Antibody variants against a bacterial SnoaL-like domain-containing protein

Let's begin with an arginine. It sits in a loop of our target, a bacterial SnoaL-like domain-containing protein, and offers a binder both a positive charge and a long side chain to lean against. The rest of the site combines loops rich in glycine and proline with a helical stretch bearing acidic residues.

Here is the target: MTLSRATMDRIMDEHFAFEMRDDVEGVLATLAEDVEHDIVGAPTGATEGREAARGFYEALFSDLADGRVTTIRRLYGDDFLIDESQWSGRAPGRPFGIAGGNRPLSFRLLHVVQFRPNGAIARENVWIDLAAIQQQLALG

And here is the starting antibody Fv: VH: QVQLVQSGAEVKKPGASVKVSCKAFGYSFPYYDIHWVRQAPGQGLEWVGWIDPQWLLTRYAQKFQGRVTMTRDTSISTAYMELSRLRSDDTAVYYCARLKSRTTMKLDSWGQGTMVTVSS VL: DIQMTQSPSSVSASVGDRVTIACQASQYIDNALNWYQQRPGKAPQLLIYAASKLHSGVPSRFSGSGSGTDFTLTINSLQPEDFATYYCQQYYSEPLTFGGGTKLEIK

In silico complex, binder last:
């Protein structure tokens, strides 16, 4: 059974809403138990399971504040979507290994998300504009 | 539930090096900084530095710069601190501690400590 | 480097007493100050963070106050398990620095 675009949108919007509220348990509930979580460029590489994802989100939410994600557009396949979006907020911690100094931060990002038939996110692959982040957070 | 288990006591001669390990249990190791803090016998606490296991970043207190190296092995959830060119005043208990959050700077879980004795 | 000065260096008290420990920073550190308890032969344990916030699981008889340069840790109604050494630690800037400690002894 193939998920509708409307259903994929609802699940992805719920996932982002949990992220914007710093709700780790809510985010994890949208993921399959054995989710592949792949933040491209992270030295850890892709990880498997909710517990690695928990560690990632706990650290991320402590490094970033006042976050807002705005979808620019989505593209769809039979069991996946691609979400092109903009994140904006502040960086009190060290997001993506870069000291934030509690400065304003805004960057483009891309999610490639694959779903199981029951709607759980089986794979979350994220590409971030690291060059933009480095440029904004450079001390000057 | 969160636990840091350190390697055993070491006795070294001046000029040698020591490498202390800190194995993490009960959490996803790469996502939290590990700080190292030492305590000479009968003395207070002294910060040595930290490592970010995810991004392979380190920061060392200036007095240790050039003599300390912090590393990690994520496959076994273990952080390491190596101190070289040991002197008698490096005799101390060396603690590892997990930083729960970079914005609240809480060192919320500490290893049991590793005694390093430097004597001729 | 920011120097942290604790006073007194030791204090004798009885179970049930109120004890206050002072910590002074050599420069402004806002509320970027933690307090730790260390029992003999044990690792330090976090008590208070951000000058006044109680760490999870710490009894309410512990409280912290202060900002800027002058801080205090207060222990109301001392219990037998409170006889230990207490350290303040600033995190306003690196290097992280600790006070010299205050040893709380049974009278």

Numbering runs sequentially along each chain, and I call antibody residues heavy or light. Every structure and binding effect here is a computed estimate that experiments would have to confirm.

That arginine is target Arg94. At the start, it forms salt bridges with heavy Asp33 and Asp52 and rests against heavy Trp50 and Arg102. At each step we rank a variant against the best so far, the working design.

We first change heavy tryptophan 50 to tyrosine, and the target is predicted to be bound about as well as before. Either ring in this CDR-H2 position lies against target Arg94. Tyrosine adds a hydrogen bond to it, but heavy Lys100 loses its salt bridge to target Glu58, so perhaps the effects cancel. We keep tryptophan.

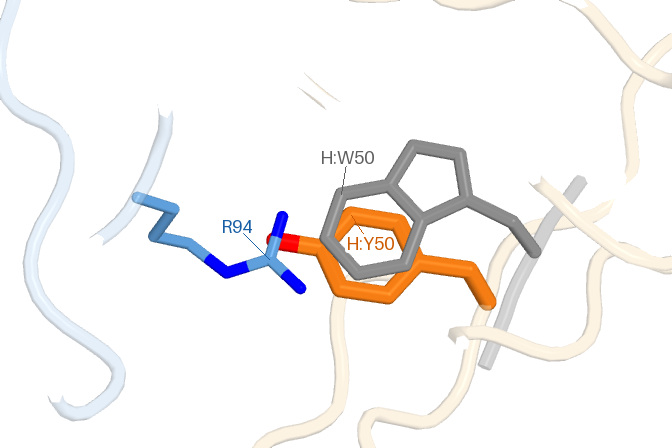
Heavy tryptophan 50 (old side chain, gray) to tyrosine (new, orange), beside target Arg94 (blue). Throughout, dashed lines are the polar contacts of just the one model drawn; the text follows the consensus of the predictions, so the two can differ.

Heavy tyrosine 31 to leucine is, by computation, a strongly affinity-reducing swap. The tyrosine, in CDR-H1, covers Gly55 and Phe56 on the target helix. Glycine leaves a flat patch that plausibly suits a ring better than a branched side chain, though the leucine variant cannot be placed reliably. Tyrosine stays.

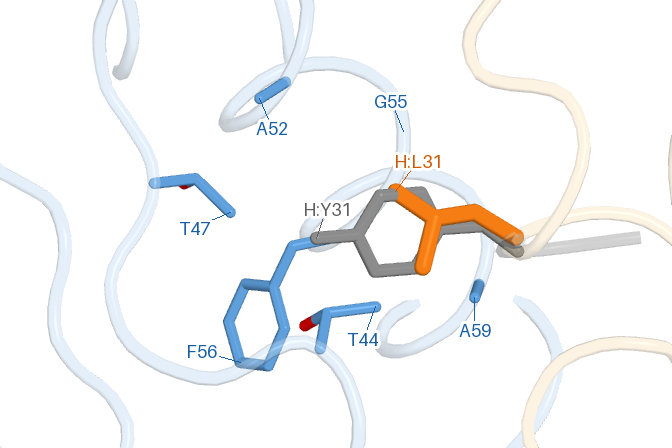
Heavy tyrosine 31 to leucine, near target Gly55 and Phe56.

Next door, heavy tyrosine 32 to phenylalanine seems to help predicted binding. A hydrogen bond to target Glu58 gives way to packing against Gly55 and Glu58. A hydroxyl must shed water to enter an interface, and this bond may not repay that cost. The variant becomes the working design.

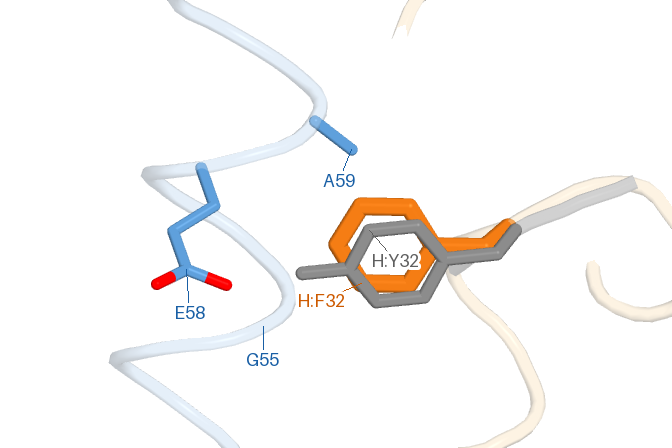
Heavy tyrosine 32 to phenylalanine, with target Gly55, Glu58 and Ala59.

Following heavy serine 28 to alanine, heavy methionine 105 to glycine and light leucine 33 to valine, the target is expected to be bound better. Heavy position 28 only grazes target Glu51, Ala52 and Gly55, before and after, and the other two positions make no lasting contact. The contacts don't explain the gain, and all three swaps go forward together.

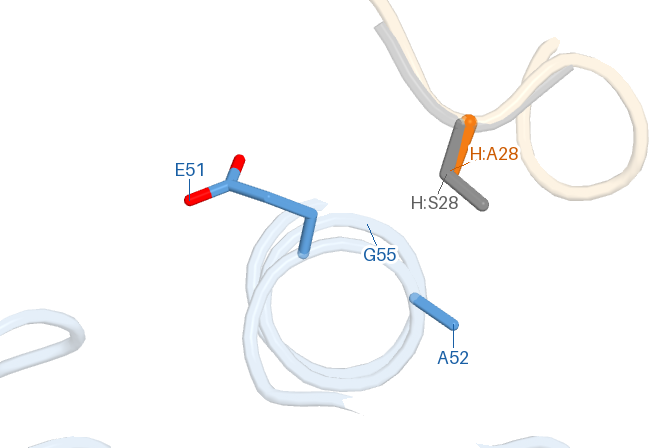
Heavy serine 28 to alanine, near target Glu51, Ala52 and Gly55.

Combining heavy glutamine 54 to serine, tryptophan 55 to tyrosine and arginine 102 to aspartate sharply reduces modelled affinity. In the working design, heavy Gln54 touches target Thr44, heavy Trp55 spans target Ala42, Pro43, Phe96 and Gly97, and heavy Arg102, in CDR-H3, pairs with target Asp63. The variant has no dependable pose. A smaller ring or an acid facing Asp63 could be responsible, and we drop the set.

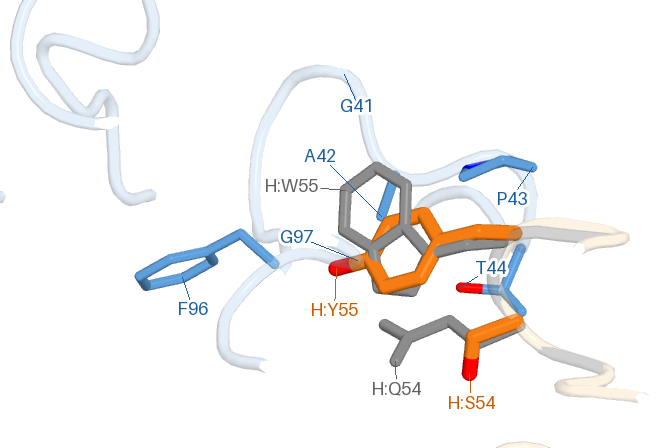
Heavy tryptophan 55 to tyrosine and glutamine 54 to serine, overlaid on the earlier pose near target Pro43, Thr44 and Phe96.

Now take heavy tryptophan 50 to phenylalanine, tryptophan 55 to leucine and arginine 102 to glutamate, which together seem to hurt predicted binding badly. The new contacts are uncertain, but we have shrunk the side chains that met target Arg94 and the loops around Pro43 and Phe96, and again reversed the charge facing Asp63. Any of these might contribute, and none is kept.

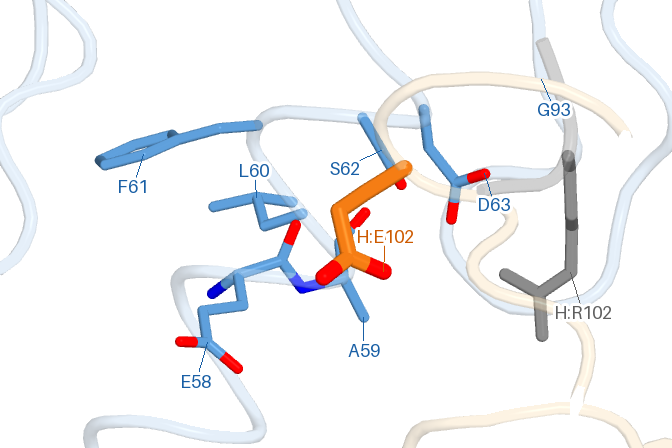
Heavy arginine 102 to glutamate, overlaid on the earlier pose near target Ser62 and Asp63.

When we return heavy phenylalanine 32 to tyrosine, the target is predicted to be bound less well. Phenylalanine here leans on target Glu58, while tyrosine hydrogen bonds to it and touches Gly55. Meanwhile, heavy Thr103 loses its hydrogen bond to the backbone of target Ser62. The comparison agrees in both directions, so phenylalanine remains.

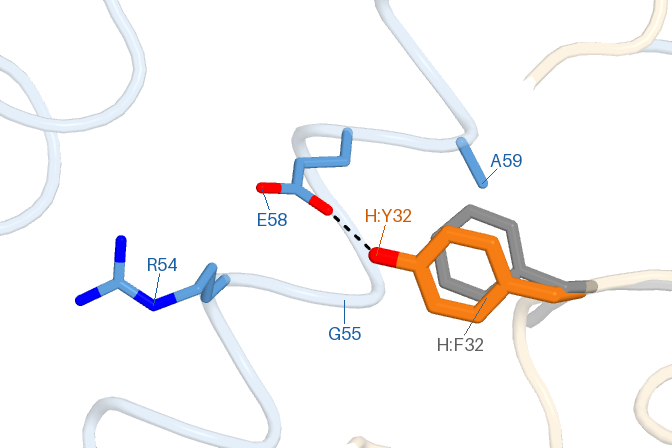
Heavy phenylalanine 32 to tyrosine, with target Gly55 and Glu58.

Heavy tyrosine 31 to arginine is computed to reduce affinity greatly, and we discard it. No trustworthy arrangement emerges to replace the ring's contact with target Gly55 and Phe56. Since leucine also fares poorly, I infer that this patch prefers a flat aromatic face.

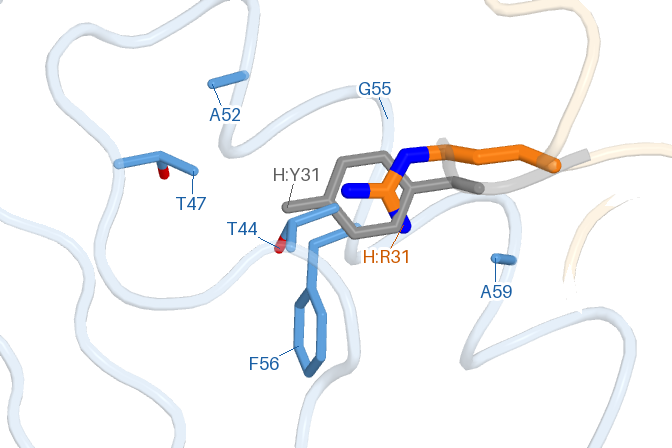
Heavy tyrosine 31 to arginine, near target Gly55 and Phe56.

Heavy phenylalanine 32 to proline seems to hurt binding in the model. The ring's contact with target Glu58 disappears, and proline finds no steady partner. Heavy Lys100 also loses its bridge to Glu58, and heavy Thr103 its bond to target Ser62, suggesting that a disturbance in CDR-H1 spreads to CDR-H3. The working design stands.

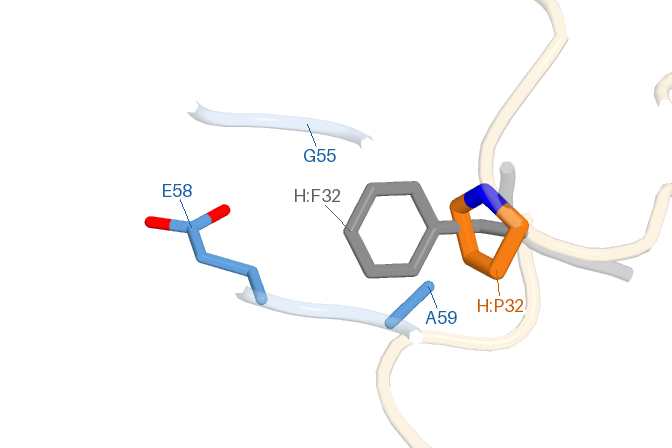
Heavy phenylalanine 32 to proline, with target Gly55, Glu58 and Ala59.

After heavy alanine 28 to leucine, tryptophan 50 to leucine and serine 101 to glycine, the target is expected to be bound far worse. Beforehand, the alanine skims the target helix, the tryptophan supports target Arg94 and the serine brushes target Ser62. Without a credible pose afterward, we cannot separate added bulk, a lost ring and a looser loop as causes. We leave these swaps behind.

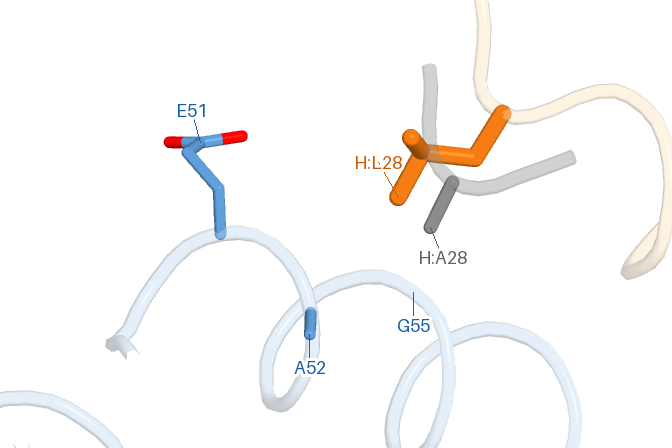
Heavy alanine 28 to leucine, near target Glu51, Ala52 and Gly55.

The step combining heavy proline 30 to histidine, glutamine 54 to threonine and arginine 102 to glutamine is strongly affinity-reducing in the prediction. Histidine still meets target Thr44, while threonine shifts from Thr44 to Pro43. Heavy Gln102 touches target Ser62 and Gly93, with a backbone hydrogen bond to Ser62, but lacks the arginine's bridge to Asp63 and contact with Arg94. Heavy Tyr31 picks up target Ala59, heavy Trp55 lets go of target Ala42, and heavy Thr103 loses its bond to target Ser62. The missing salt bridge is a plausible cause, though not an isolated one. Nothing carries forward.

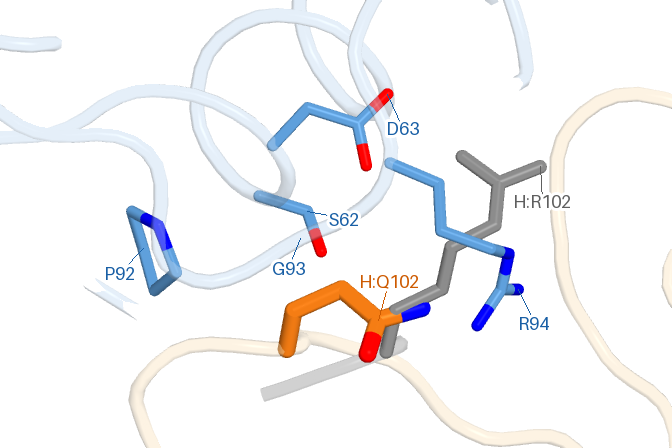
Heavy arginine 102 to glutamine, among target Ser62, Asp63, Gly93 and Arg94.

Heavy proline 30 to isoleucine, on its own, seems to help computed binding. Both residues sit against target Thr44, so the partner is unchanged. Isoleucine may fit the threonine's methyl group better, or free the CDR-H1 backbone from proline's constraint. It joins the working design.

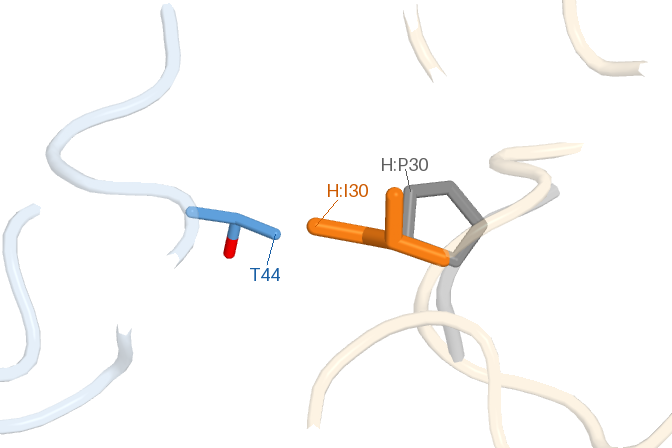
Heavy proline 30 to isoleucine, beside target Thr44.

Following heavy threonine 103 to serine, the target is predicted to be bound about equally well. Both hydrogen bond to the backbone of target Ser62 and touch Pro92, so threonine's extra methyl apparently matters little. We retain threonine.

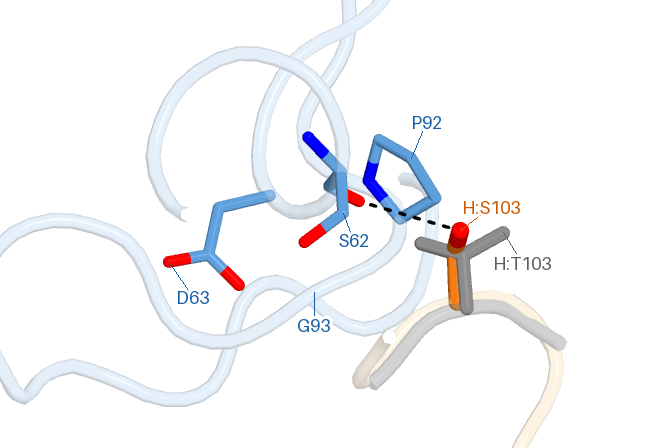
Heavy threonine 103 to serine, with target Ser62 and Pro92.

Heavy isoleucine 30 to valine, aspartate 33 to asparagine and leucine 57 to aspartate together reduce modelled affinity. Valine keeps contact with target Thr44. Heavy Asp57 trades leucine's contact with target Gly97 for a salt bridge to Arg94, but heavy positions 33 and 52 lose theirs. Heavy Arg59 now lies near that positive charge instead of heavy Arg102, and heavy Thr103 gains a bond to the backbone of target Gly93. The rearranged charges may suit Arg94 less well, although no single swap can be blamed. We keep the working design.

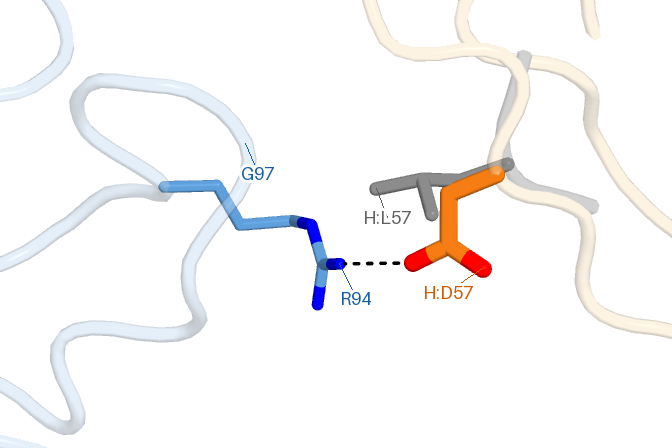
Heavy leucine 57 to aspartate, near target Arg94 and Gly97.

Heavy phenylalanine 32 to proline, now with heavy Ile30 in place, seems to hurt predicted binding severely. The ring here rests on target Gly55, whereas proline makes no stable contact, and heavy Thr103 again loses its bond to target Ser62. Phenylalanine stays.

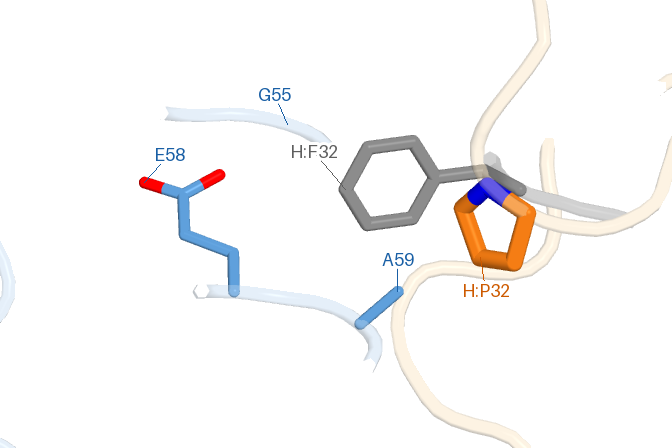
Heavy phenylalanine 32 to proline, beside target Gly55, Glu58 and Ala59.

The best of the series therefore carries heavy Ala28, Ile30, Phe32 and Gly105, plus light Val33. It is predicted to bind far better than the start, with a confidently modelled interface.

Here is its sequence: VH: QVQLVQSGAEVKKPGASVKVSCKAFGYAFIYFDIHWVRQAPGQGLEWVGWIDPQWLLTRYAQKFQGRVTMTRDTSISTAYMELSRLRSDDTAVYYCARLKSRTTGKLDSWGQGTMVTVSS VL: DIQMTQSPSSVSASVGDRVTIACQASQYIDNAVNWYQQRPGKAPQLLIYAASKLHSGVPSRFSGSGSGTDFTLTINSLQPEDFATYYCQQYYSEPLTFGGGTKLEIK

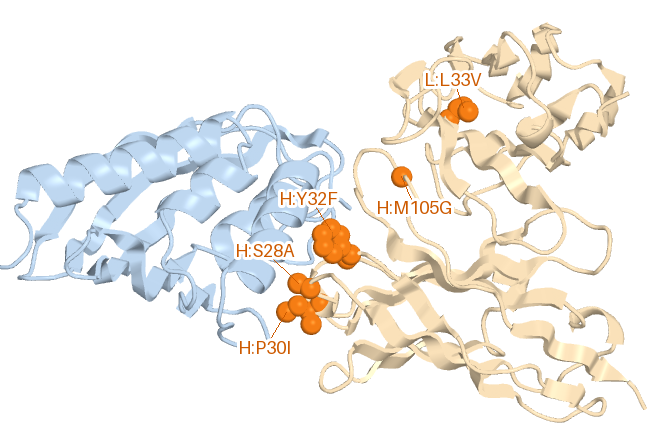
The final complex, with the target pale blue, the antibody pale orange and side chains that differ from the start as orange spheres.

So what does this target want? Along its helix, the predictions favor aromatic rings, tyrosine at heavy 31 and phenylalanine at heavy 32, with heavy Lys100 and Arg102 answering target Glu58 and Asp63. Against its loops, they favor isoleucine at heavy 30 and designs that retain heavy Trp55 and Leu57. Around target Arg94, they favor keeping heavy Asp33 and Asp52 beside tryptophan or tyrosine at heavy 50. A small hydroxyl side chain serves at heavy 103.

The predictions argue against leucine or arginine at heavy 31, and tyrosine or proline at heavy 32. They also caution against shrinking heavy Trp55, removing the positive charge at heavy 102 or moving the acids around target Arg94, though those cautions rest only on combined swaps.